The target was a bacterial nitrogenase-associated protein, or possibly one domain of it: MEVIIYVKPECKNNKKQVEMLQSKNHSVTEKNIFEEEWTKEKLRPFFQNQPLEKWHNPYAPRVKSGEISPKNWDEDQVLAEMIQDNYLIRRPLLQAGDRQDCGFDSDLALELMASADVDEVLVCHQAGKVCD

The starting binder was a nanobody (VHH): QVQLQESGGGLVQAGGSLRLSCTYSGQISSIRLLGWFRQAPGKERETVATIIVSSGRIQYADAVKGRFTISRDNAKDTVYLEMNSLKPEDTAVYYCASLIIIEAGLLEQNWGQGTQVTVSS

Structure prediction before any mutation:
Amino acid sequence: MEVIIYVKPECKNNKKQVEMLQSKNHSVTEKNIFEEEWTKEKLRPFFQNQPLEKWHNPYAPRVKSGEISPKNWDEDQVLAEMIQDNYLIRRPLLQAGDRQDCGFDSDLALELMASADVDEVLVCHQAGKVCD
Amino acid sequence: QVQLQESGGGLVQAGGSLRLSCTYSGQISSIRLLGWFRQAPGKERETVATIIVSSGRIQYADAVKGRFTISRDNAKDTVYLEMNSLKPEDTAVYYCASLIIIEAGLLEQNWGQGTQVTVSS
Repeated sequence: MEVIIYVKPECKNNKKQVEMLQSKNHSVTEKNIFEEEWTKEKLRPFFQNQPLEKWHNPYAPRVKSGEISPKNWDEDQVLAEMIQDNYLIRRPLLQAGDRQDCGFDSDLALELMASADVDEVLVCHQAGKVCD
Repeated sequence: QVQLQESGGGLVQAGGSLRLSCTYSGQISSIRLLGWFRQAPGKERETVATIIVSSGRIQYADAVKGRFTISRDNAKDTVYLEMNSLKPEDTAVYYCASLIIIEAGLLEQNWGQGTQVTVSS
């Protein structure tokens, strides 16, 4: 199946996620999340199946430093801040056909990974670290 | 980690029924998907049926829709595959599998040992 995935370049976890999808024989198109011209309308469909507290990236530099605290933001504010600071967008963003979701533990990711892969155990390295 | 143990396979005539069971243990709270897969001789392993743990969403392969039913018993940490109207084409080793989440939003797939189902014509 054709899958579009929005990732941070050089993020090891995002690279492993792409490799996992390719191992299930999906045709994966990677897009750089920092090079997209985001709008609220373009972002919102990726998050609508997720509770609001899961929309932002908790590892974004400004969140980790305590400069901002997204937990009190409403939907409009979360999306506006993501447009201004793409590090706040929870990764990966996924699109397959008419479906969009965020996170590699999303229903869409799980369905894509449930495709049969007869010759591979999908083992993630324990040394992987979370990207900013 | 998650351990998976299948049971209930066997020999059955076409049109017959079997119920497969898979008991799971270990880091059960990390399980995001449970499912049944099968591999016939000389063929690639294929998805049969899956349940997404958080939503309860169930998916079936087209070849088994209307004949197979996947279900879960949380009290027994067990997932079932009820197989009805079995055909010779359903002959395969059936595997229970889970997708678990590990740190950093990555998935790990775990397999049981498999149980043989043979459908004679």

The site centred on the target's helical stretch from Asp107 to Ala114, flanked by loops and by a helix bearing Lys16, Gln17, Met20 and Lys24. The binder's CDR2 faced target Asp107 and Glu111, while CDR3 covered target Leu110 and Met113 and reached the flanking helix. Numbering is sequential along each chain, not by an antibody scheme.

Every structure and effect here came from prediction, and no binding was measured. The baseline is the best design at each point, and replacements are always the binder's.

## Variant 1: positions 50, 102 and 107

This variant had serine in place of Thr50, proline in place of Ile102 and isoleucine in place of Leu107. Thr50 had grazed target Ala114, Ile102 had met target Cys124, and Leu107 had rested against target Phe104, Leu110 and Met113. Predicted recognition of the target was poorer. No reliable pose emerged, leaving the cause unresolved.

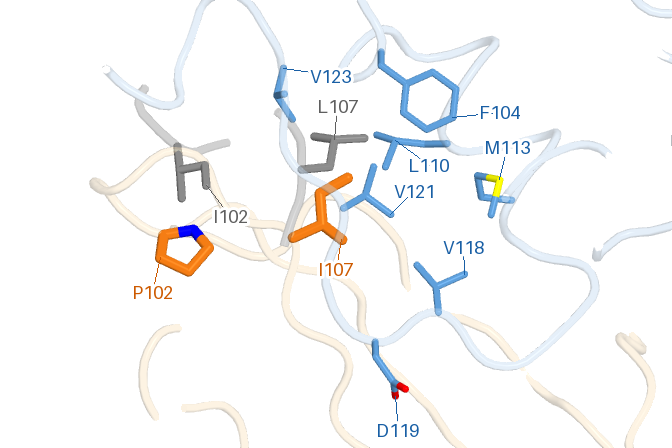
Isoleucine at 107 and proline at 102 near target Phe104, Leu110 and Met113, with old side chains gray, new ones orange and target residues blue. These views use one predicted model apiece and draw its polar contacts as dashes; the description keeps to bonds found in a majority of the models.

## Variant 2: position 57

Leucine was put in place of Arg57, which had formed a salt bridge with target Glu111 while lying near the like-charged target Arg99. The mutant was expected to bind far less avidly than the baseline, and could not be placed with confidence. Leucine cannot pair with a carboxylate, so the salt bridge probably outweighed any repulsion.

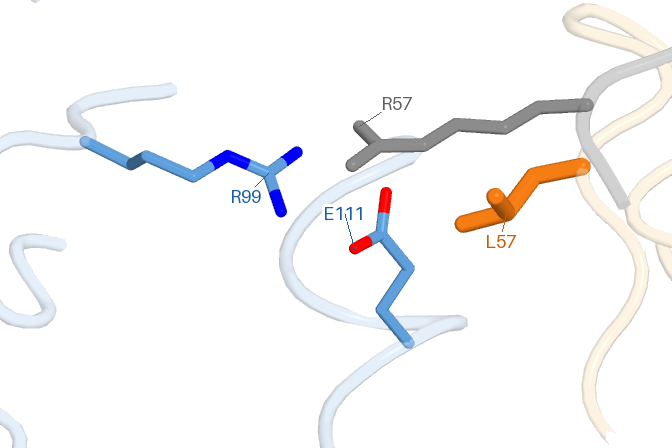
Leucine in place of Arg57, with target Arg99 and Glu111.

## Variant 3: positions 59, 105 and 109

Tyrosine stood in place of Gln59, phenylalanine in place of Gly105 and valine in place of Gln109. Gln59 had lain against target Glu111, while the Gly105 backbone and Gln109 had hydrogen-bonded to target Gln17 and Lys24, respectively. Together the replacements greatly weakened predicted binding. No trustworthy pose remained to show why.

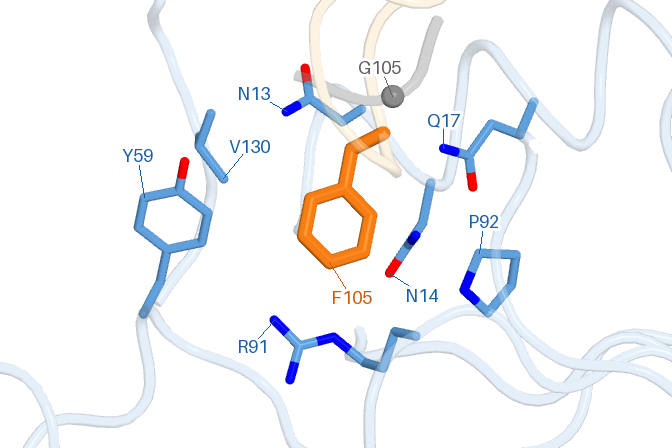
Phenylalanine in place of Gly105, with target Asn13, Gln17 and Tyr59.

## Variant 4: position 108

Lysine went in place of Glu108, which had only brushed target Leu122 and Val123. Predicted recognition was essentially intact, and the baseline was kept. The lysine found no lasting partner, and binder Thr47 lost its hydrogen bond to the target Ala114 backbone. The position seemed too peripheral for a charge reversal to matter.

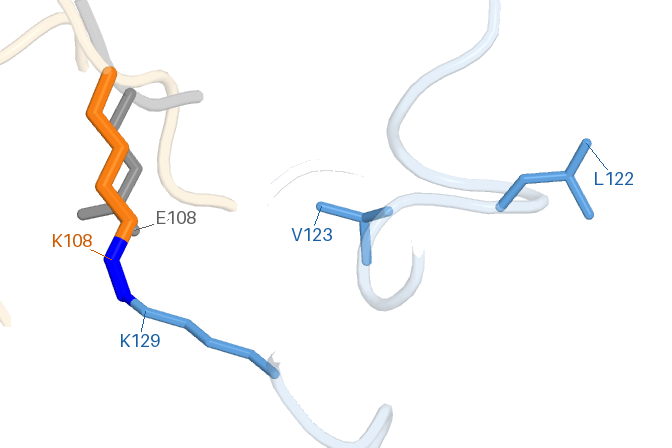
Lysine in place of Glu108, with target Leu122, Val123 and Lys129.

## Variant 5: positions 33, 55 and 107

This variant carried isoleucine in place of Leu33, glutamine in place of Ser55 and alanine in place of Leu107. Leu33 had touched target Leu110, Ser55 had hydrogen-bonded to target Asp107, and Leu107 had covered target Phe104, Leu110 and Met113. The mutant was expected to bind far less avidly, and its placement was uncertain. Alanine may have left that hydrophobic patch underfilled, though its effect was not isolated.

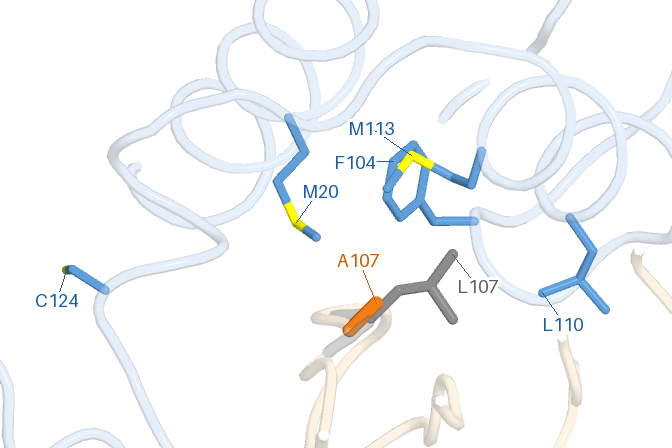
Alanine in place of Leu107, with target Phe104, Leu110 and Met113.

## Variant 6: position 109

Phenylalanine was put in place of Gln109, which had hydrogen-bonded to target Lys24. This strengthened predicted binding, and the variant became the baseline. The ring lay against target Lys24 and Met113. The pose shifted, and binder Gln59 took over contact with target Ala116 from binder Phe37. Burying methionine and the lysine's hydrocarbon stem was probably worth more than an exposed hydrogen bond.

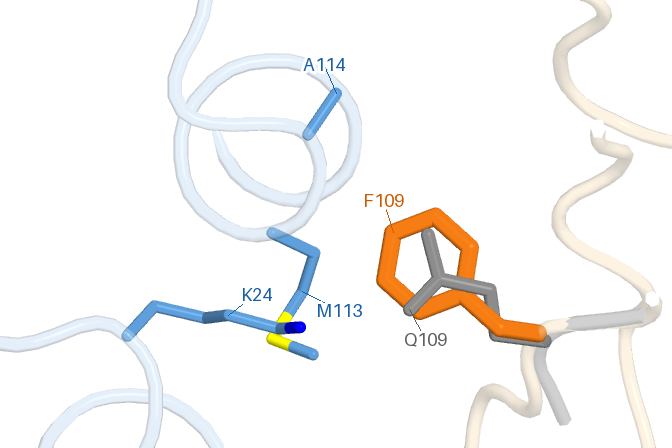
Phenylalanine in place of Gln109 beside target Lys24, Met113 and Ala114, with the old binder laid onto the new pose.

## Variant 7: position 58

Glycine stood in place of Ile58, which had skimmed target Val121, Leu122 and Val123. Modelled recognition was poorer. Glycine held no contact, and the pose moved, parting binder Ile52 from target Leu110 and binder Ser55 from target Asp107. Isoleucine may have steadied CDR2, which glycine would make more flexible.

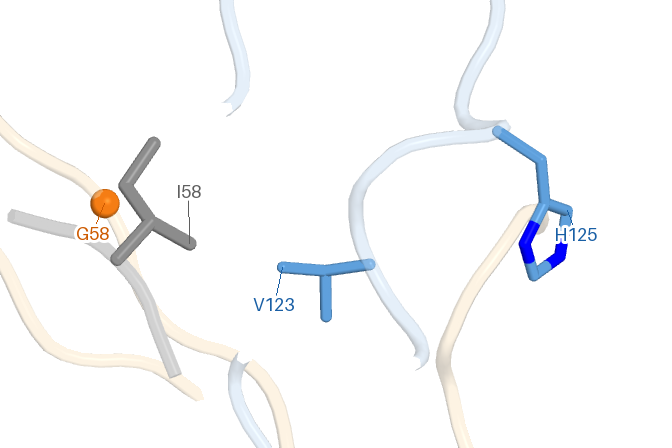
Glycine in place of Ile58, with target Val123 and His125.

## Variant 8: positions 101, 107 and 109

This variant had methionine in place of Ile101, phenylalanine in place of Leu107 and proline in place of Phe109. Ile101 had grazed target Asp105, Leu107 had covered target Phe104, Leu110 and Met113, and Phe109 had met target Lys24 and Met113. The mutant was expected to bind less avidly. In a different pose, methionine reached target Asp105, but the new phenylalanine missed target Phe104 and proline made no lasting contact. Losing the ring at 109 plausibly contributed.

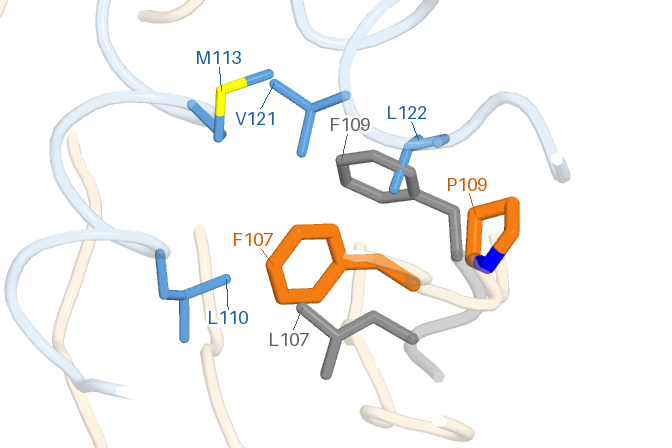
Phenylalanine at 107 and proline at 109 near target Leu110 and Met113, with the old binder laid onto the new pose.

## Variant 9: position 59

Tyrosine alone went in place of Gln59, which had touched target Glu111 and Ala116. It weakened predicted binding. The ring settled against target Ala114 and Ser115, and the shifted binder lost contacts from Leu33, Thr47 and Ile52 to target Leu110, Ala114 and Asp107, respectively. A rigid ring apparently fitted here only by displacing its neighbours.

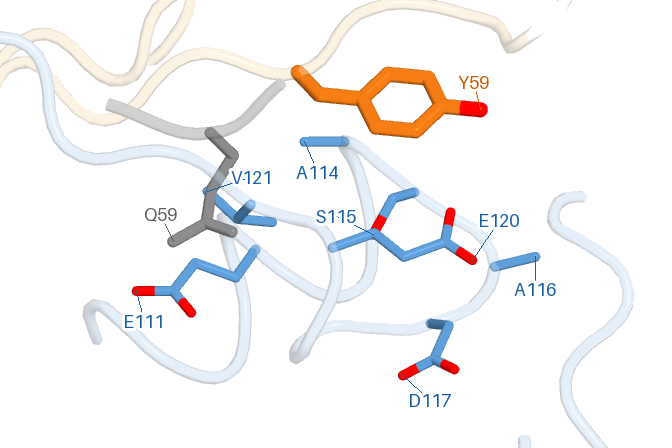
Tyrosine in place of Gln59, with target Glu111, Ala114, Ser115 and Ala116.

## Variant 10: positions 52, 105 and 109

Leucine stood in place of Ile52, serine in place of Gly105 and leucine in place of Phe109. Ile52 had touched target Asp107, Leu110 and Glu111, Gly105 had bonded to target Gln17, and Phe109 had met target Lys24 and Met113. Predicted recognition was far poorer. In a shifted pose, position 52 kept its partners, but serine only brushed target Gln17 and Phe104, and the leucine at 109 scarcely reached target Lys24. The looser CDR3 contacts were the likelier cause.

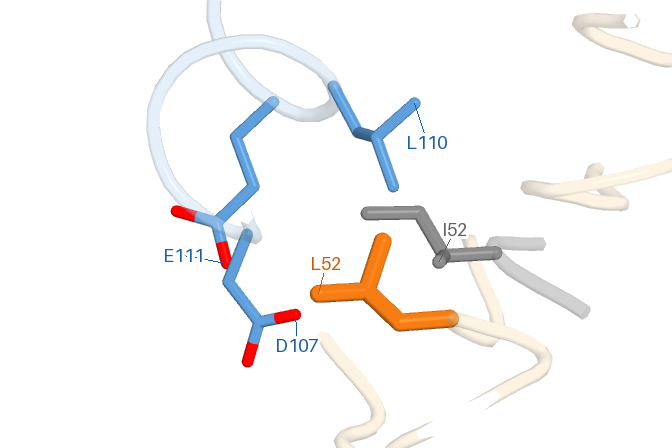
Leucine in place of Ile52, with target Asp107, Leu110 and Glu111.

## Variant 11: positions 52, 105 and 107

This variant had valine in place of Ile52, phenylalanine in place of Gly105 and tyrosine in place of Leu107. Ile52 had touched target Asp107, Leu110 and Glu111, Gly105 had bonded to target Gln17, and Leu107 had covered target Phe104, Leu110 and Met113. The mutant was expected to bind more avidly, and all three replacements entered the baseline.

Valine gave up target Asp107, and phenylalanine met target Phe104 and Asp105. Tyrosine lay against target Met20, Phe104 and Leu110 and hydrogen-bonded to the Phe104 backbone. Binder Gln59 also gained a hydrogen bond to target Glu111. Tyrosine's combination of ring and hydroxyl may have helped, but no replacement could be credited separately.

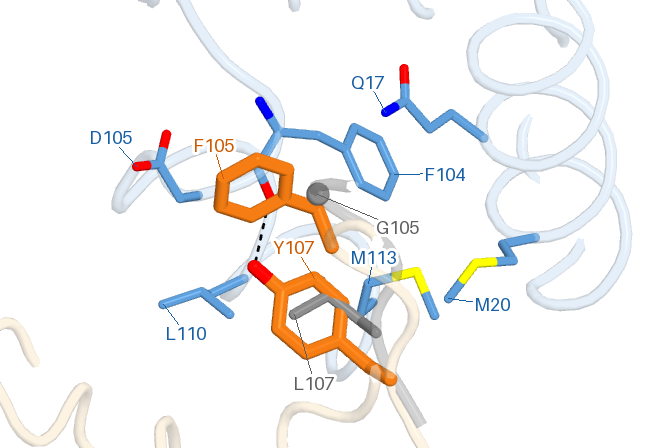
Tyrosine at 107 and phenylalanine at 105, with target Met20, Phe104, Asp105 and Leu110.

## Variant 12: position 56

Alanine was put in place of Gly56, which had lightly touched target Val123 and Cys124. Predicted binding was left much as it was, and the baseline stood. Alanine nestled against target Cys124 and formed a backbone-to-backbone hydrogen bond with it. These contacts did not explain the lack of change.

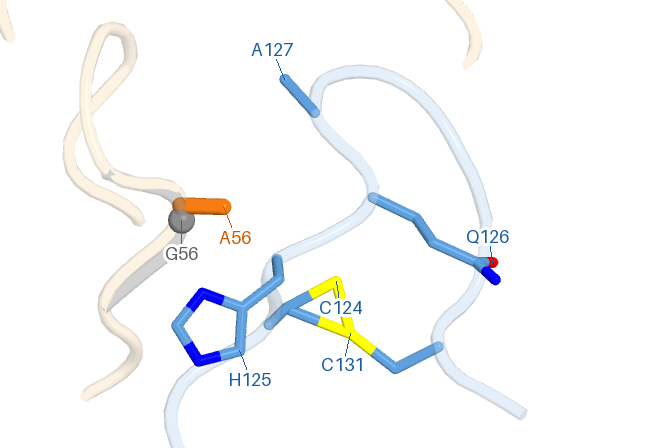
Alanine in place of Gly56, with target Cys124, His125 and Gln126.

## Variant 13: positions 56, 104 and 105

Alanine again stood in place of Gly56, now with glutamate in place of Ala104 and glycine in place of Phe105. Gly56 had grazed target Val123 and Cys124, Ala104 had brushed target Asn13, and Phe105 had met target Phe104 and Asp105. Predicted recognition was better, and this became the baseline.

Alanine bonded to target Cys124 as before, glutamate only skimmed target Asn13 and Tyr59, and glycine restored the backbone bond to target Gln17. Binder Leu99 and Tyr107 gained contact with target Leu110 and Met113, respectively. Since alanine alone had been neutral, the gain probably involved the CDR3 pair, perhaps by letting the loop seat more closely.

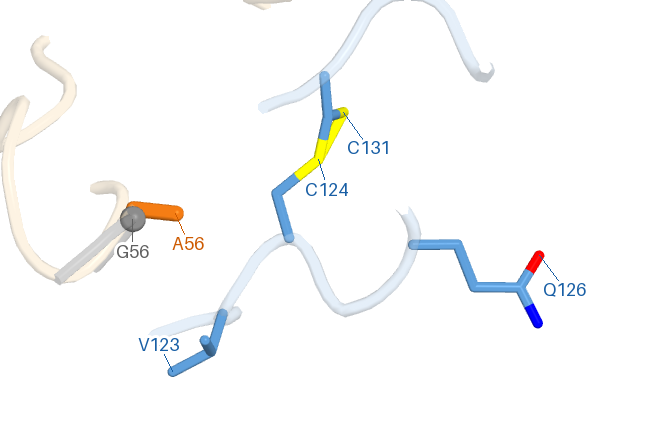
Alanine in place of Gly56, with target Val123, Cys124 and Cys131.

## Variant 14: positions 99, 105 and 108

This variant had glycine in place of Leu99, leucine in place of Gly105 and aspartate in place of Glu108. Leu99 had rested on target Leu110 and Met113, Gly105 had bonded to target Gln17, and Glu108 had grazed target Met20. The mutant was expected to bind far less avidly. In a different pose, the new leucine met target Lys16, Gln17 and Met20, while positions 99 and 108 held no contact. Uncovering the central helix may have contributed.

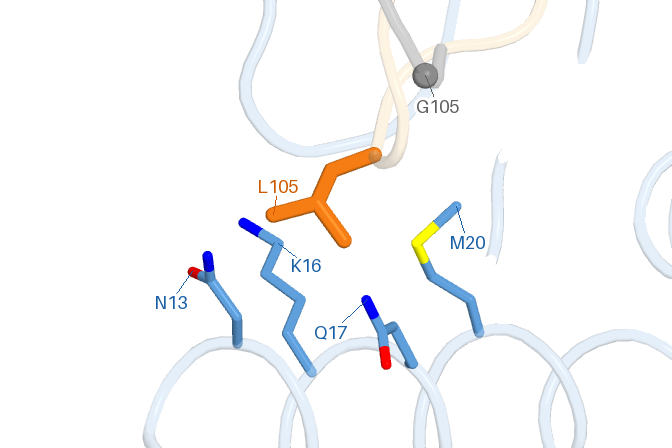
Leucine in place of Gly105 near target Lys16, Gln17 and Met20, with the old binder laid onto the new pose.

## Variant 15: positions 57, 105 and 106

Isoleucine went in place of Arg57, tyrosine in place of Gly105 and glutamine in place of Leu106. Arg57 had paired with target Glu111 and touched target Asp107 and Val121, Gly105 had bonded to target Gln17, and Leu106 had met target Lys16. The set greatly weakened predicted binding and yielded no dependable pose. Judging from variant 2, losing the arginine may have sufficed.

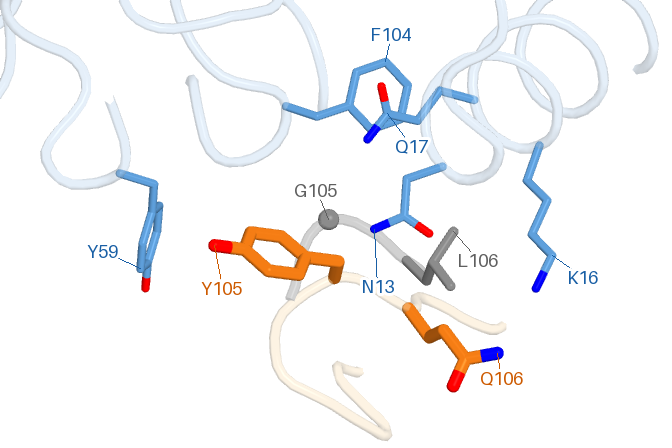
Tyrosine at 105 and glutamine at 106 near target Lys16, Gln17 and Phe104, with the variant laid onto the earlier design's pose.

## Variant 16: position 30

Threonine stood in place of Ser30, a CDR1 residue with no lasting target contact. Predicted recognition was intact, and the baseline was retained. Binder Gln59 picked up contact with target Asp119, but threonine itself stayed clear of the target, which probably explained the tolerance.

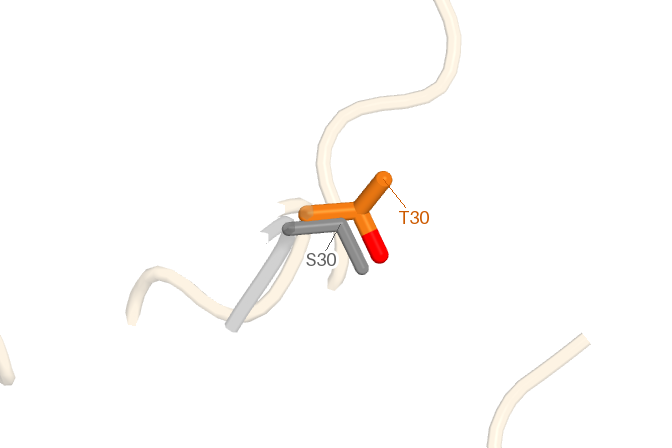
Threonine in place of Ser30, with no target residue near enough to draw.

## Variant 17: positions 53, 104 and 109

This variant had serine in place of Val53, glutamine in place of Glu104 and arginine in place of Phe109. Val53 had held no contact, Glu104 had skimmed target Asn13 and Tyr59, and Phe109 had lain against target Met113 and Ala114. The mutant was expected to bind far less avidly, and could not be reliably placed. A positive charge on a nonpolar patch near target Lys24 was a plausible but unisolated cause.

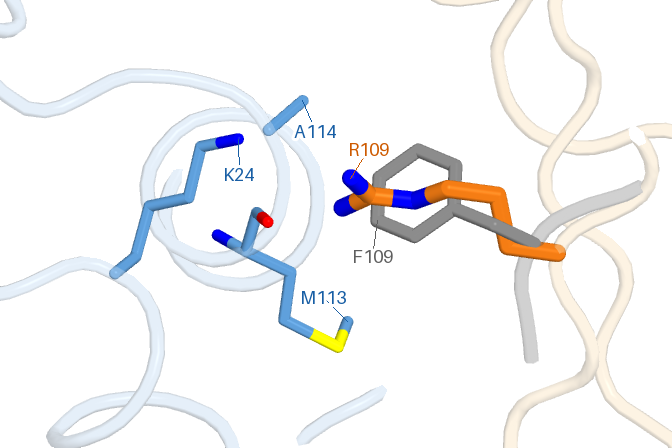
Arginine in place of Phe109 near target Lys24, Met113 and Ala114, with the variant laid onto the earlier design's pose.

## Variant 18: positions 55, 107 and 108

Aspartate stood in place of Ser55, tryptophan in place of Tyr107 and aspartate in place of Glu108. Ser55 had bonded to target Asp107, and Glu108 had grazed target Met20. Tyr107 had covered target Met20, Phe104, Leu110 and Met113 and bonded to the Phe104 backbone. The replacements greatly weakened predicted binding and left the pose uncertain. Repulsion between the aspartate at 55 and target Asp107, or crowding by tryptophan, could have been responsible.

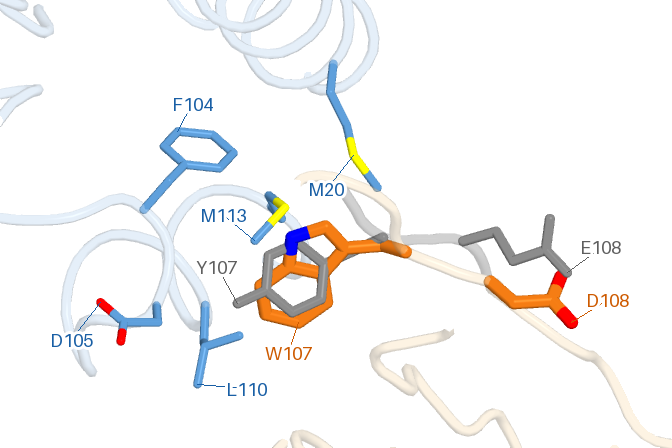
Tryptophan at 107 and aspartate at 108 near target Met20, Phe104, Leu110 and Met113, with the variant laid onto the earlier design's pose.

## The resulting design

Variant 13 was the best overall: QVQLQESGGGLVQAGGSLRLSCTYSGQISSIRLLGWFRQAPGKERETVATIVVSSARIQYADAVKGRFTISRDNAKDTVYLEMNSLKPEDTAVYYCASLIIIEEGLYEFNWGQGTQVTVSS

It differed from the start by Val52, Ala56, Glu104, Tyr107 and Phe109. It was predicted to bind far better, with a confidently modelled interface.

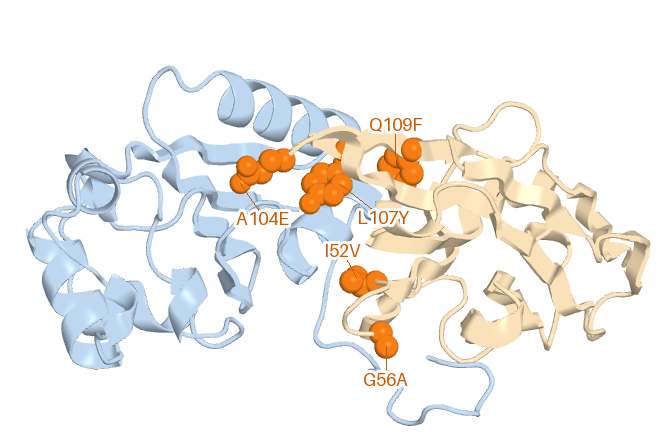
The whole final complex, with the target pale blue, the binder pale orange and side chains that differ from the start as orange spheres.

## What the target wants

The predictions favored hydrophobic cover over target Leu110 and Met113, supplied by binder Leu33, Val52, Leu99 and two aromatic residues. Phenylalanine at binder 109 was the only replacement to improve the prediction on its own. Tyrosine at 107 added a hydrogen bond to the target Phe104 backbone, although it was tested only in combination.

At the acidic edge, the predictions favored binder Arg57 and Gln59 facing target Glu111, and retained Ser55 opposite target Asp107. Binder Ala56 and Ile58 paired backbones with target Cys124 and Leu122, and Gly105 bonded to target Gln17. Binder positions 30 and 108 tolerated the single replacements tried.

The clearest things to avoid were an aliphatic side chain at binder 57, glycine at 58 and tyrosine at 59. Combined replacements also argued, less firmly, against shrinking 99 or 107, placing an acid at 55, or giving up the ring at 109.